Designing a minibinder against a phage tail protein

The target is a phage tail protein from Eubacteriales, possibly a single domain of it.

Target sequence: MNYKNKTLYGFNNVYAARVEEDGSYMTPVRIPGGKSVEVSFETSEDIEYADNIVADSDVSISKGSGKLNLLGLTNDEKAMLFGGENMSGGYALASNQNMPNLALLFEQEKRDGGKILNVLYNVQFNPSGLNAKTTEDKKEKSLQELEFNCYPGFDDKGYFFYSLDTKDEKADATVINKWYTEIQLPKVTVLPESNTSKKLSK

The starting binder has 83 residues: SEDFTGWSPEERAAKLKEIREEKAVQVKKHMKNIDEKDAIRENLPPGASKEEKEEAARKFLQAVKDLAQINKIFKELRERVLQ

Backbone model:
Amino acid sequence: MNYKNKTLYGFNNVYAARVEEDGSYMTPVRIPGGKSVEVSFETSEDIEYADNIVADSDVSISKGSGKLNLLGLTNDEKAMLFGGENMSGGYALASNQNMPNLALLFEQEKRDGGKILNVLYNVQFNPSGLNAKTTEDKKEKSLQELEFNCYPGFDDKGYFFYSLDTKDEKADATVINKWYTEIQLPKVTVLPESNTSKKLSK
Amino acid sequence: SEDFTGWSPEERAAKLKEIREEKAVQVKKHMKNIDEKDAIRENLPPGASKEEKEEAARKFLQAVKDLAQINKIFKELRERVLQ
Repeated sequence: MNYKNKTLYGFNNVYAARVEEDGSYMTPVRIPGGKSVEVSFETSEDIEYADNIVADSDVSISKGSGKLNLLGLTNDEKAMLFGGENMSGGYALASNQNMPNLALLFEQEKRDGGKILNVLYNVQFNPSGLNAKTTEDKKEKSLQELEFNCYPGFDDKGYFFYSLDTKDEKADATVINKWYTEIQLPKVTVLPESNTSKKLSK
Repeated sequence: SEDFTGWSPEERAAKLKEIREEKAVQVKKHMKNIDEKDAIRENLPPGASKEEKEEAARKFLQAVKDLAQINKIFKELRERVLQ
């Protein structure tokens, strides 16, 4: 039995896109040296189990969290991820600095030659560890682990993430080709009768 | 609700930009609320009652729901401006 169409073996192409004041996404910028990402989503069931309680069942997914591992960050990349700016070749993190909202992109390679293209629509990197270590321009760190939270996105549905299989027969080649040039939102497959909801009610 | 009848295309475009900006402000505000409720839930003292844990969890999950409601509210407003 051939499982190559779902077997993952590679990690690649970390990009981040700032969210503008108007909620739109800037063009994604590549962050070289990505090693791995871990993403998990907490559900209301997880909360109920962990705390031995009954919680609000109207919310099934509460938020995401994760870790991004990189070889290192330049001071421009620190400014992209944590806010602020490169100040004459240095980077400083202020106590009152707000972390930017970002889309975070990464891809995984499959054994069948296809790729899984991923976007997290609303990520905020956690500054708590950075506040304990003032982040000055000293960065030949061999490995950086960056924690983040993931929230509902800025679209009407509040999507947490979108994951696209480039080998799926339903995948739109235009979306694949633009994946890293502008943030892509999921396309809802719309049958002709969904333009008039009555025709979908068989 | 606001009435946009008779607005020029330029007036509608300016309103849509304003709507997107306000939505982003509200999303950021609600993200802070989510984080605050999550911190309260995670930092309850070891002797907290089951009722205290349940209330903290419900407030946290309500904050997540409130953010989703913000997205819906601004979707409806945008649709009215586009009509």

The site spans target strands carrying E42, S44, S62, K63 and Q124, and loops around D22 and from Y151 to D156. The binder meets it with two helices. All structures and binding effects here are computed, not measured, and may be mistaken. Each step makes its changes to the best design so far and is judged against that design.

Step 1. Problem: R41, on the binder's first helix, forms salt bridges with target E42 and D51. Briefly, what does R41A do to predicted binding? Solution: It impairs it severely, and the change is dropped. No reliable bound arrangement emerges. Alanine has neither the reach nor the charge to pair with these acidic residues, so the arginine probably helps hold the binder in place.

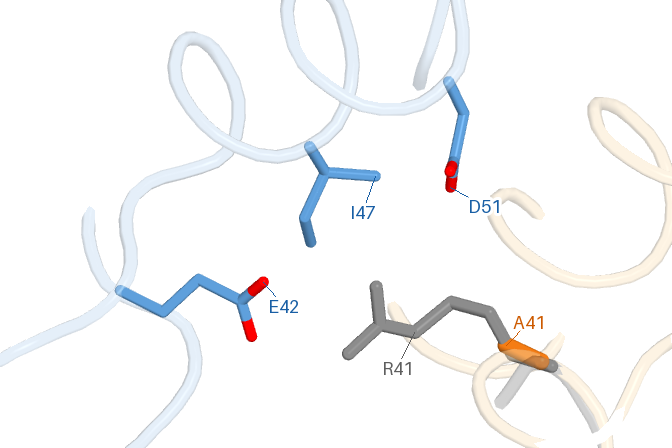
R41A laid onto the earlier pose near target E42 and D51, with the old side chain gray, the new one orange and target residues blue. Only one of the repeated predictions is pictured each time, with dashes for its possible hydrogen bonds; only those that persist from model to model count as bonds in the text.

Step 2. Problem: The binder's loop residue W7 has no lasting target contact, while M31 on the first helix rests against target N122, Q124 and Y151. Is W7L+M31W predicted to outperform the best design so far? Solution: No, it underperforms badly, with no trustworthy placement, and is discarded. A rigid tryptophan may not fit where flexible methionine does, or losing W7 may disturb the binder's own fold.

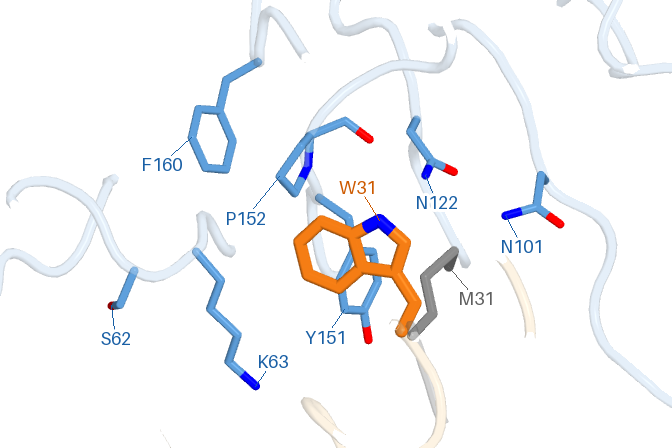
M31W overlaid on the earlier pose, near target N101, N122 and Y151.

Step 3. Problem: Consider D38W+V64H. On the first helix, D38 pairs with target K63 but lies near the like-charged target E42. On the second, V64 touches target V59 and S62. Does predicted binding rise, fall or hold? Solution: It falls steeply, and neither change is kept. The complex cannot be modelled with confidence. Two added rings may crowd the interface, and a salt bridge is sacrificed, but neither change can be blamed individually.

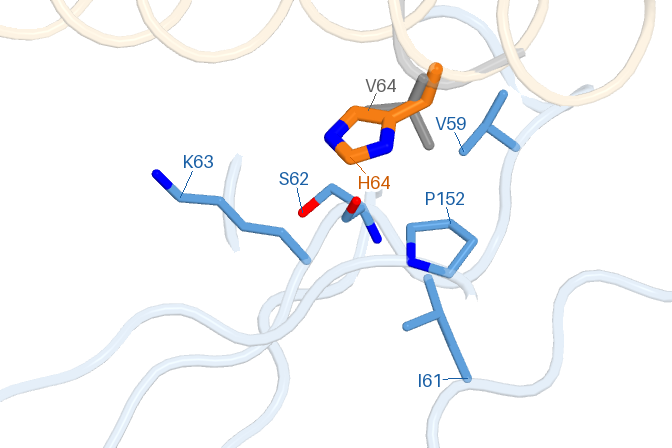
V64H overlaid on the earlier pose, near target V59, S62 and P152.

Step 4. Problem: L67, on the binder's second helix, lies against target P152. What is your verdict on L67F: a help, a hindrance or neither? Solution: A help to predicted binding, and it is carried forward. F67 still meets P152, while binder K65 loses its contact with target V59. Aromatic faces pack well against proline rings, so the gain probably comes from a better fit to the same partner.

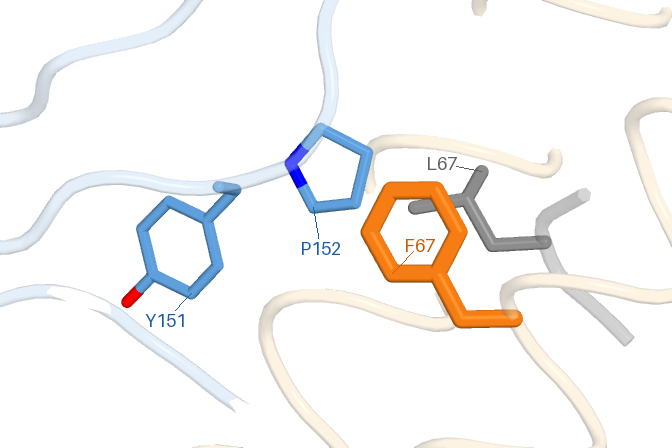
L67F beside target Y151 and P152.

Step 5. Problem: R20, on the first helix, forms a salt bridge with target D22, and L82, at the end of the second, only grazes target K202. Does R20P+L82Y weaken the modelled interaction? Solution: Yes, drastically, and the pair is rejected. No dependable pose remains. Proline lacks the backbone NH that a helix needs for hydrogen bonding, which makes it the likelier cause, though the tyrosine may contribute.

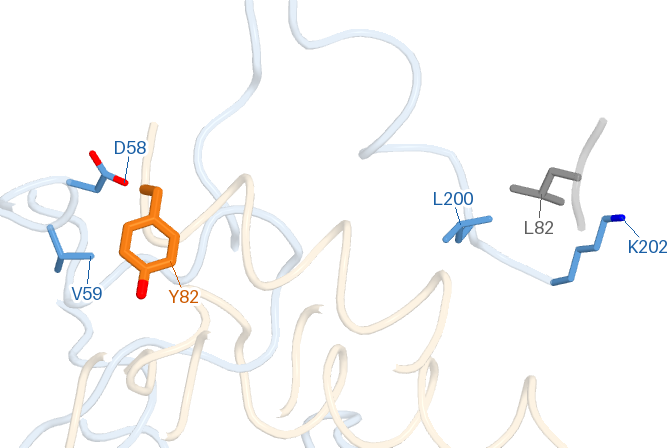
L82Y overlaid on the earlier pose, near target L200 and K202.

Step 6. Problem: Binder D38 still pairs with target K63, and R58 on the second helix leans on target I53. Briefly, what does D38Y+R58K do to predicted binding? Solution: It impairs it, so both are set aside. Y38 touches K63 without a salt bridge, and K58 finds no regular partner. The binder shifts, and its R20 loses the salt bridge to target D22. These losses together may explain the decline.

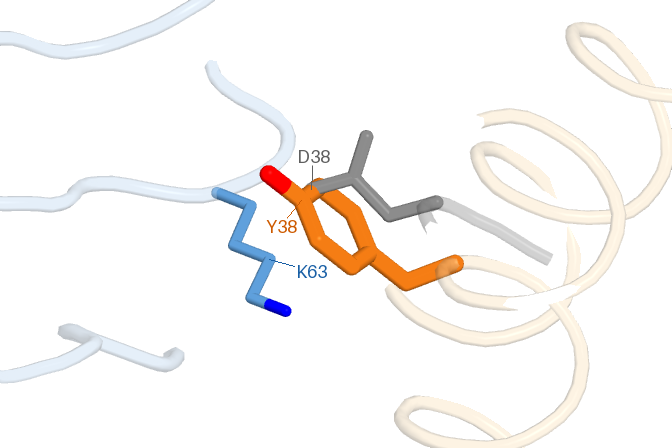
D38Y beside target K63.

Step 7. Problem: D35, on the first helix, forms a salt bridge with target K63 and a hydrogen bond with target Y151. A57, on the second, touches target D51. Is D35L+A57H predicted to outperform the best design so far? Solution: Yes, by a wide margin, and both changes join L67F. The binder settles into a new position, with L35 against target Q124 and Y151, and H57 against target S44. Binder K23 and A24 gain contacts with target D22 and E21, respectively. Covering the tyrosine with a nonpolar side chain may be worth more than the polar bonds lost, but the histidine and the new position could matter as much.

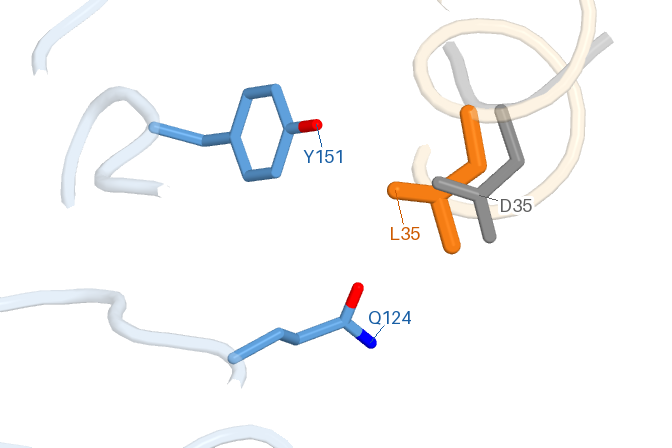
D35L near target Q124 and Y151, with the old binder laid onto the new pose.

Step 8. Problem: Consider N71W+K72R, on the second helix, where N71 touches target F154 and K72 touches target D156. Does predicted binding rise, fall or hold? Solution: It falls, and the pair is dropped. W71 spreads over target G23, F154, D155 and D156, and R72 hydrogen-bonds to the D156 backbone. However, binder K23 loses its hold on target D22. The new contacts may come at the first helix's expense, so touching more of the target need not be a gain.

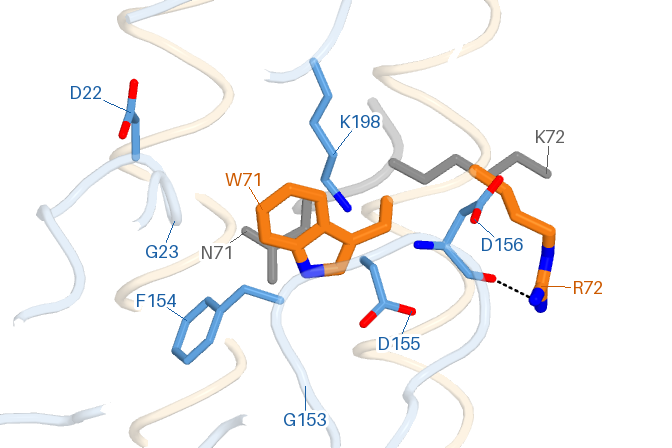
N71W+K72R near target G23, F154, D155 and D156.

Step 9. Problem: V27, on the first helix, rests on target F154, and L61, on the second, on target S62. Would you call V27I+L61S a help, a hindrance or neither? Solution: Neither, really, in the prediction, so it is not adopted. I27 keeps F154 and also reaches target D22, while S61 only brushes target S44 and S62. Both changes may be harmless, or a small gain may cancel a small loss.

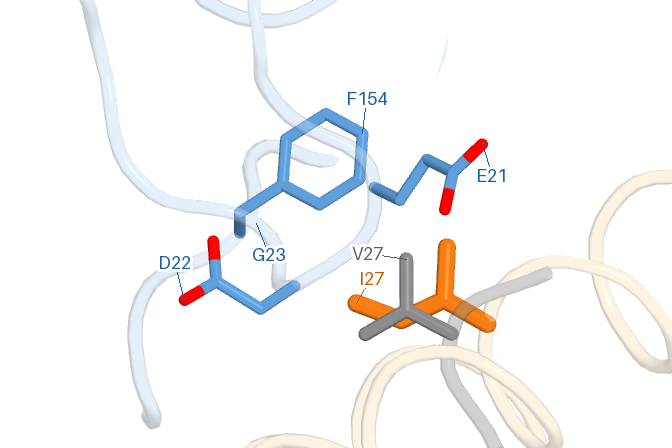
V27I near target D22 and F154.

Step 10. Problem: On the binder's first helix, I34 and L35 both lie against target Y151, and L35 also meets target Q124. Does I34Q+L35M weaken the modelled interaction? Solution: Yes, it does, and the old residues stay. Q34 and M35 keep the same partners, but the binder moves and its V64 leaves target P152. Branched nonpolar side chains may seat on the tyrosine better than this more flexible, more polar pair.

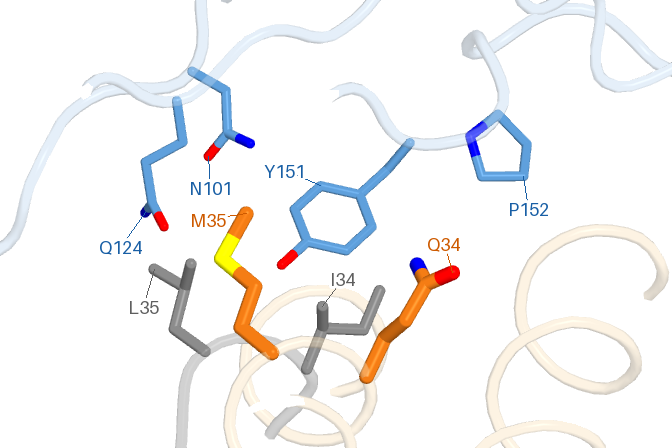
I34Q+L35M near target Q124, Y151 and P152.

Step 11. Problem: On the second helix, V64 touches target P152, and A68 scarcely reaches target D156. Briefly, what does V64N+A68R do to predicted binding? Solution: It improves it, and both changes are kept. N64 retains P152 and hydrogen-bonds to the backbone of target S62, while R68 extends to target K157 and G158. Binder H57 also gains a hydrogen bond to target S44, and binder D38 now rests on target Y151. A compact amide seems to suit the strand backbone, and a long side chain the more distant loop, though their contributions cannot be separated.

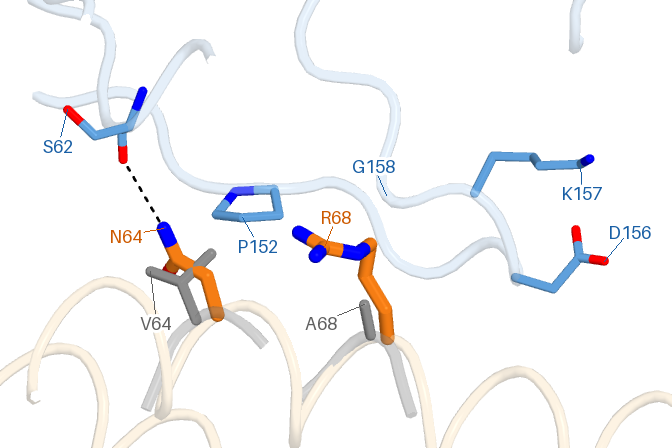
V64N+A68R near target S62, P152, K157 and G158.

Step 12. Problem: Binder L61 now lies against target S44 and S62. Is L61A predicted to outperform the best design so far? Solution: No, they perform alike, and leucine stays. A61 has no persistent target contact. As the serine in step 9 also suggests, a leucine lying on these small polar residues probably adds little.

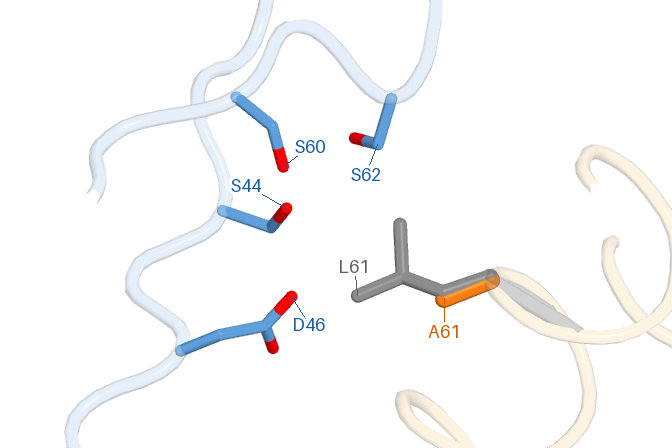
L61A near target S44 and S62.

Step 13. Problem: Consider K72H+K75H. Both lysines, on the second helix, touch target D156, and K75 forms a salt bridge with it. Does predicted binding rise, fall or hold? Solution: It holds, and the lysines are retained. Both histidines touch D156, but the salt bridge is gone. That bridge seems dispensable, perhaps because water competes for charges at the edge of an interface.

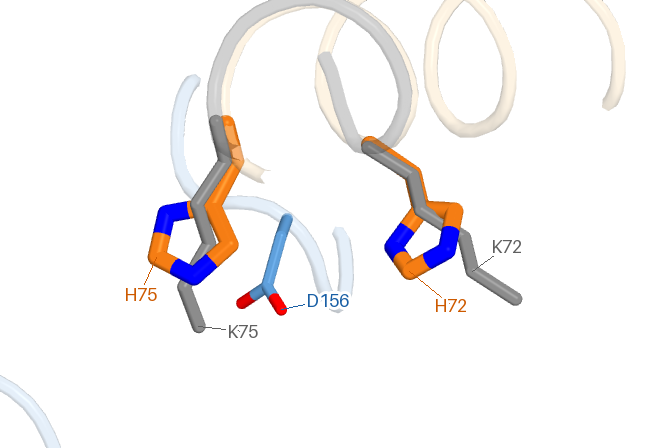
K72H+K75H beside target D156.

Step 14. Problem: Binder I34 rests on target Y151, and binder F67 on target P152 and F154. Is I34A+F67I a help, a hindrance or neither? Solution: A major hindrance to predicted binding, and it is rejected. Neither smaller residue stays in touch with the target, and a new hydrogen bond from binder N71 to the target F154 backbone does not compensate. Stripping cover from this row of rings is the likely cause. That agrees with steps 4 and 10, although the loss cannot be divided between the two positions.

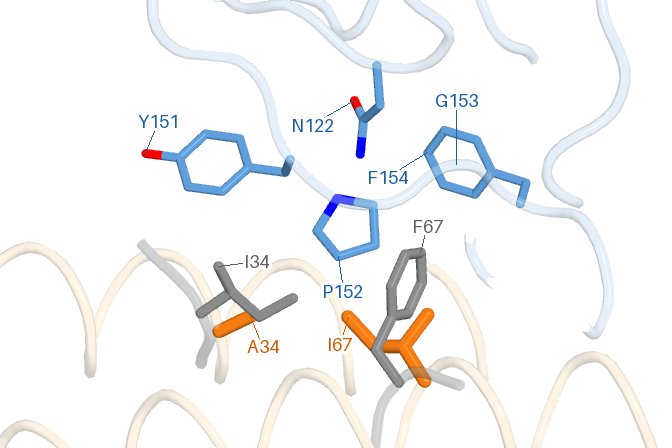
I34A+F67I near target Y151, P152 and F154.

Step 15. Problem: Binder D38 forms a salt bridge with target K63 and a hydrogen bond with target Y151, while binder K75 pairs with target D156. Does D38Q+K75N weaken the modelled interaction? Solution: No, it is essentially unaffected, and the design stays as it is. Q38 keeps the hydrogen bond to Y151, and N75 bonds to D156 and the target F154 backbone. Neutral hydrogen bonds appear able to stand in for both salt bridges.

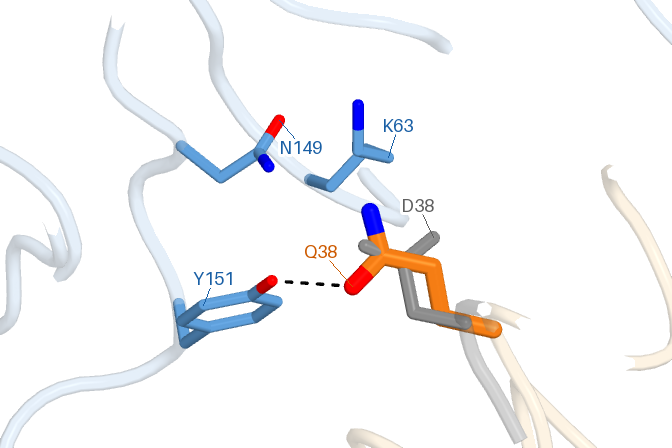
D38Q near target K63 and Y151.

Step 16. Problem: Binder D38 again bonds to target K63 and Y151, and binder K72 touches target D156. Briefly, what does D38K+K72R do to predicted binding? Solution: It impairs it, and neither change is kept. R72 still touches D156. K38 contacts K63 and Y151, but loses both polar bonds and puts a positive charge beside another. That is a plausible cause, yet K72R also features in the decline at step 8 and cannot be cleared.

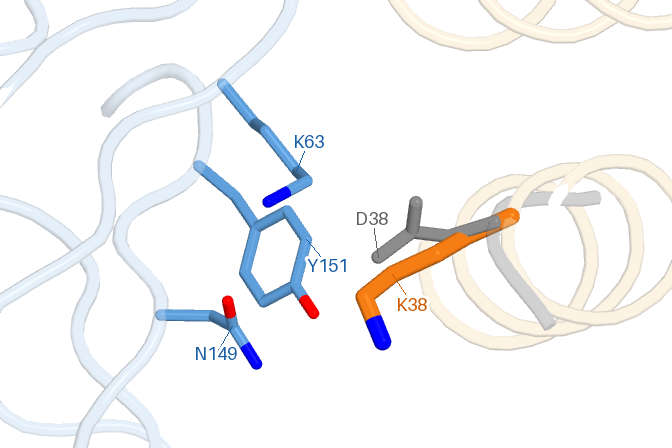
D38K near target K63 and Y151.

Step 17. Problem: Binder L35 touches target Q124 and Y151, and binder K75 pairs with target D156. Is L35V+K75Y predicted to outperform the best design so far? Solution: No, they perform about equally, and the pair is not taken up. V35 keeps Y151 but not Q124, and Y75 lies against D156 without a salt bridge. The tyrosine is probably the more important partner for position 35, while position 75 again looks tolerant.

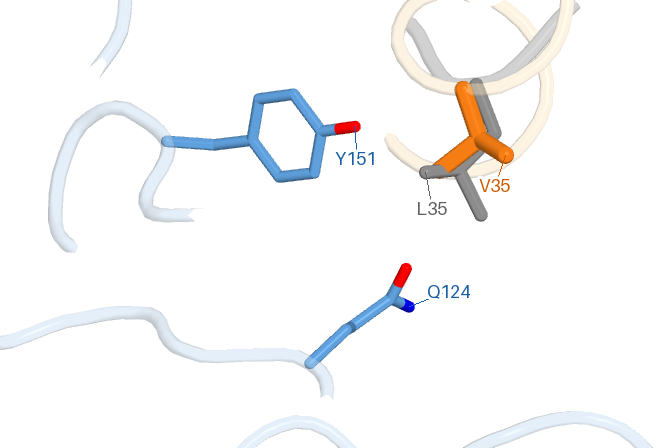
L35V near target Q124 and Y151.

Step 18. Problem: Consider R20V, where the binder's arginine now makes only glancing contact with target D22. Does predicted binding rise, fall or hold? Solution: It holds, so arginine remains. V20 rests against D22 with no evident benefit. In this pose the position seems not to need a charge, which fits the idea that step 5 reflects more than a lost salt bridge.

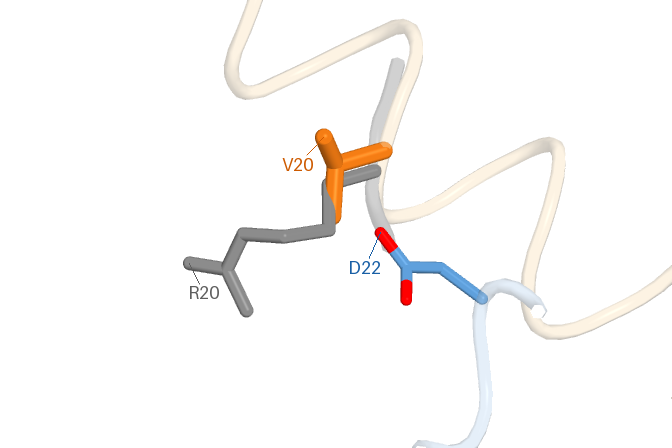
R20V beside target D22.

The best design overall is the one from step 11, carrying D35L+A57H+V64N+L67F+A68R. It is predicted to bind far better than the starting design, and its interface is modelled with confidence.

Final sequence: SEDFTGWSPEERAAKLKEIREEKAVQVKKHMKNILEKDAIRENLPPGASKEEKEEAHRKFLQANKDFRQINKIFKELRERVLQ

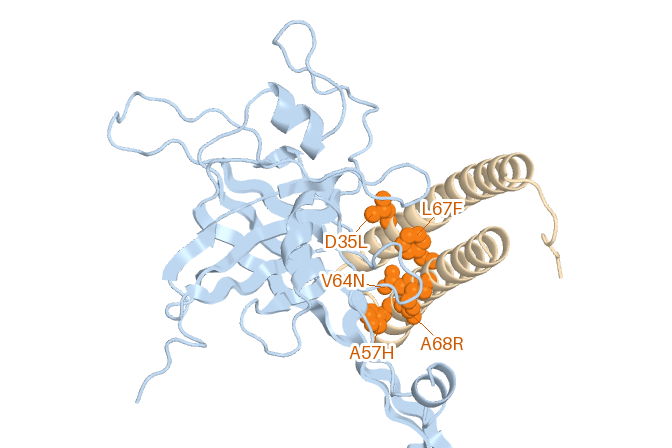
The whole final complex, with the target pale blue, the binder pale orange and the side chains that differ from the start as orange spheres.

What does this target want from a binder? The predictions favor nonpolar cover for target Y151, P152 and F154: branched side chains at binder positions 34 and 35, and an aromatic ring at 67, with binder V27 and F60 alongside. Around that patch they favor arginine at binder 41 facing target E42, and aspartate or glutamine at 38 to hydrogen-bond with target Y151. They also favor histidine at 57 for target S44, asparagine at 64 for the target S62 backbone, and arginine at 68 for target K157 and G158, though each of these three arrives with a second change. Binder positions 20, 61 and 75 accept quite different side chains.

The predictions argue against removing the arginine at binder 41, or shrinking 34 and 67 together. On the weaker evidence of paired changes, they also discourage proline within the first helix, large rings at 31, 38, 64 or 71, lysine at 38 beside target K63, and arginine at 72.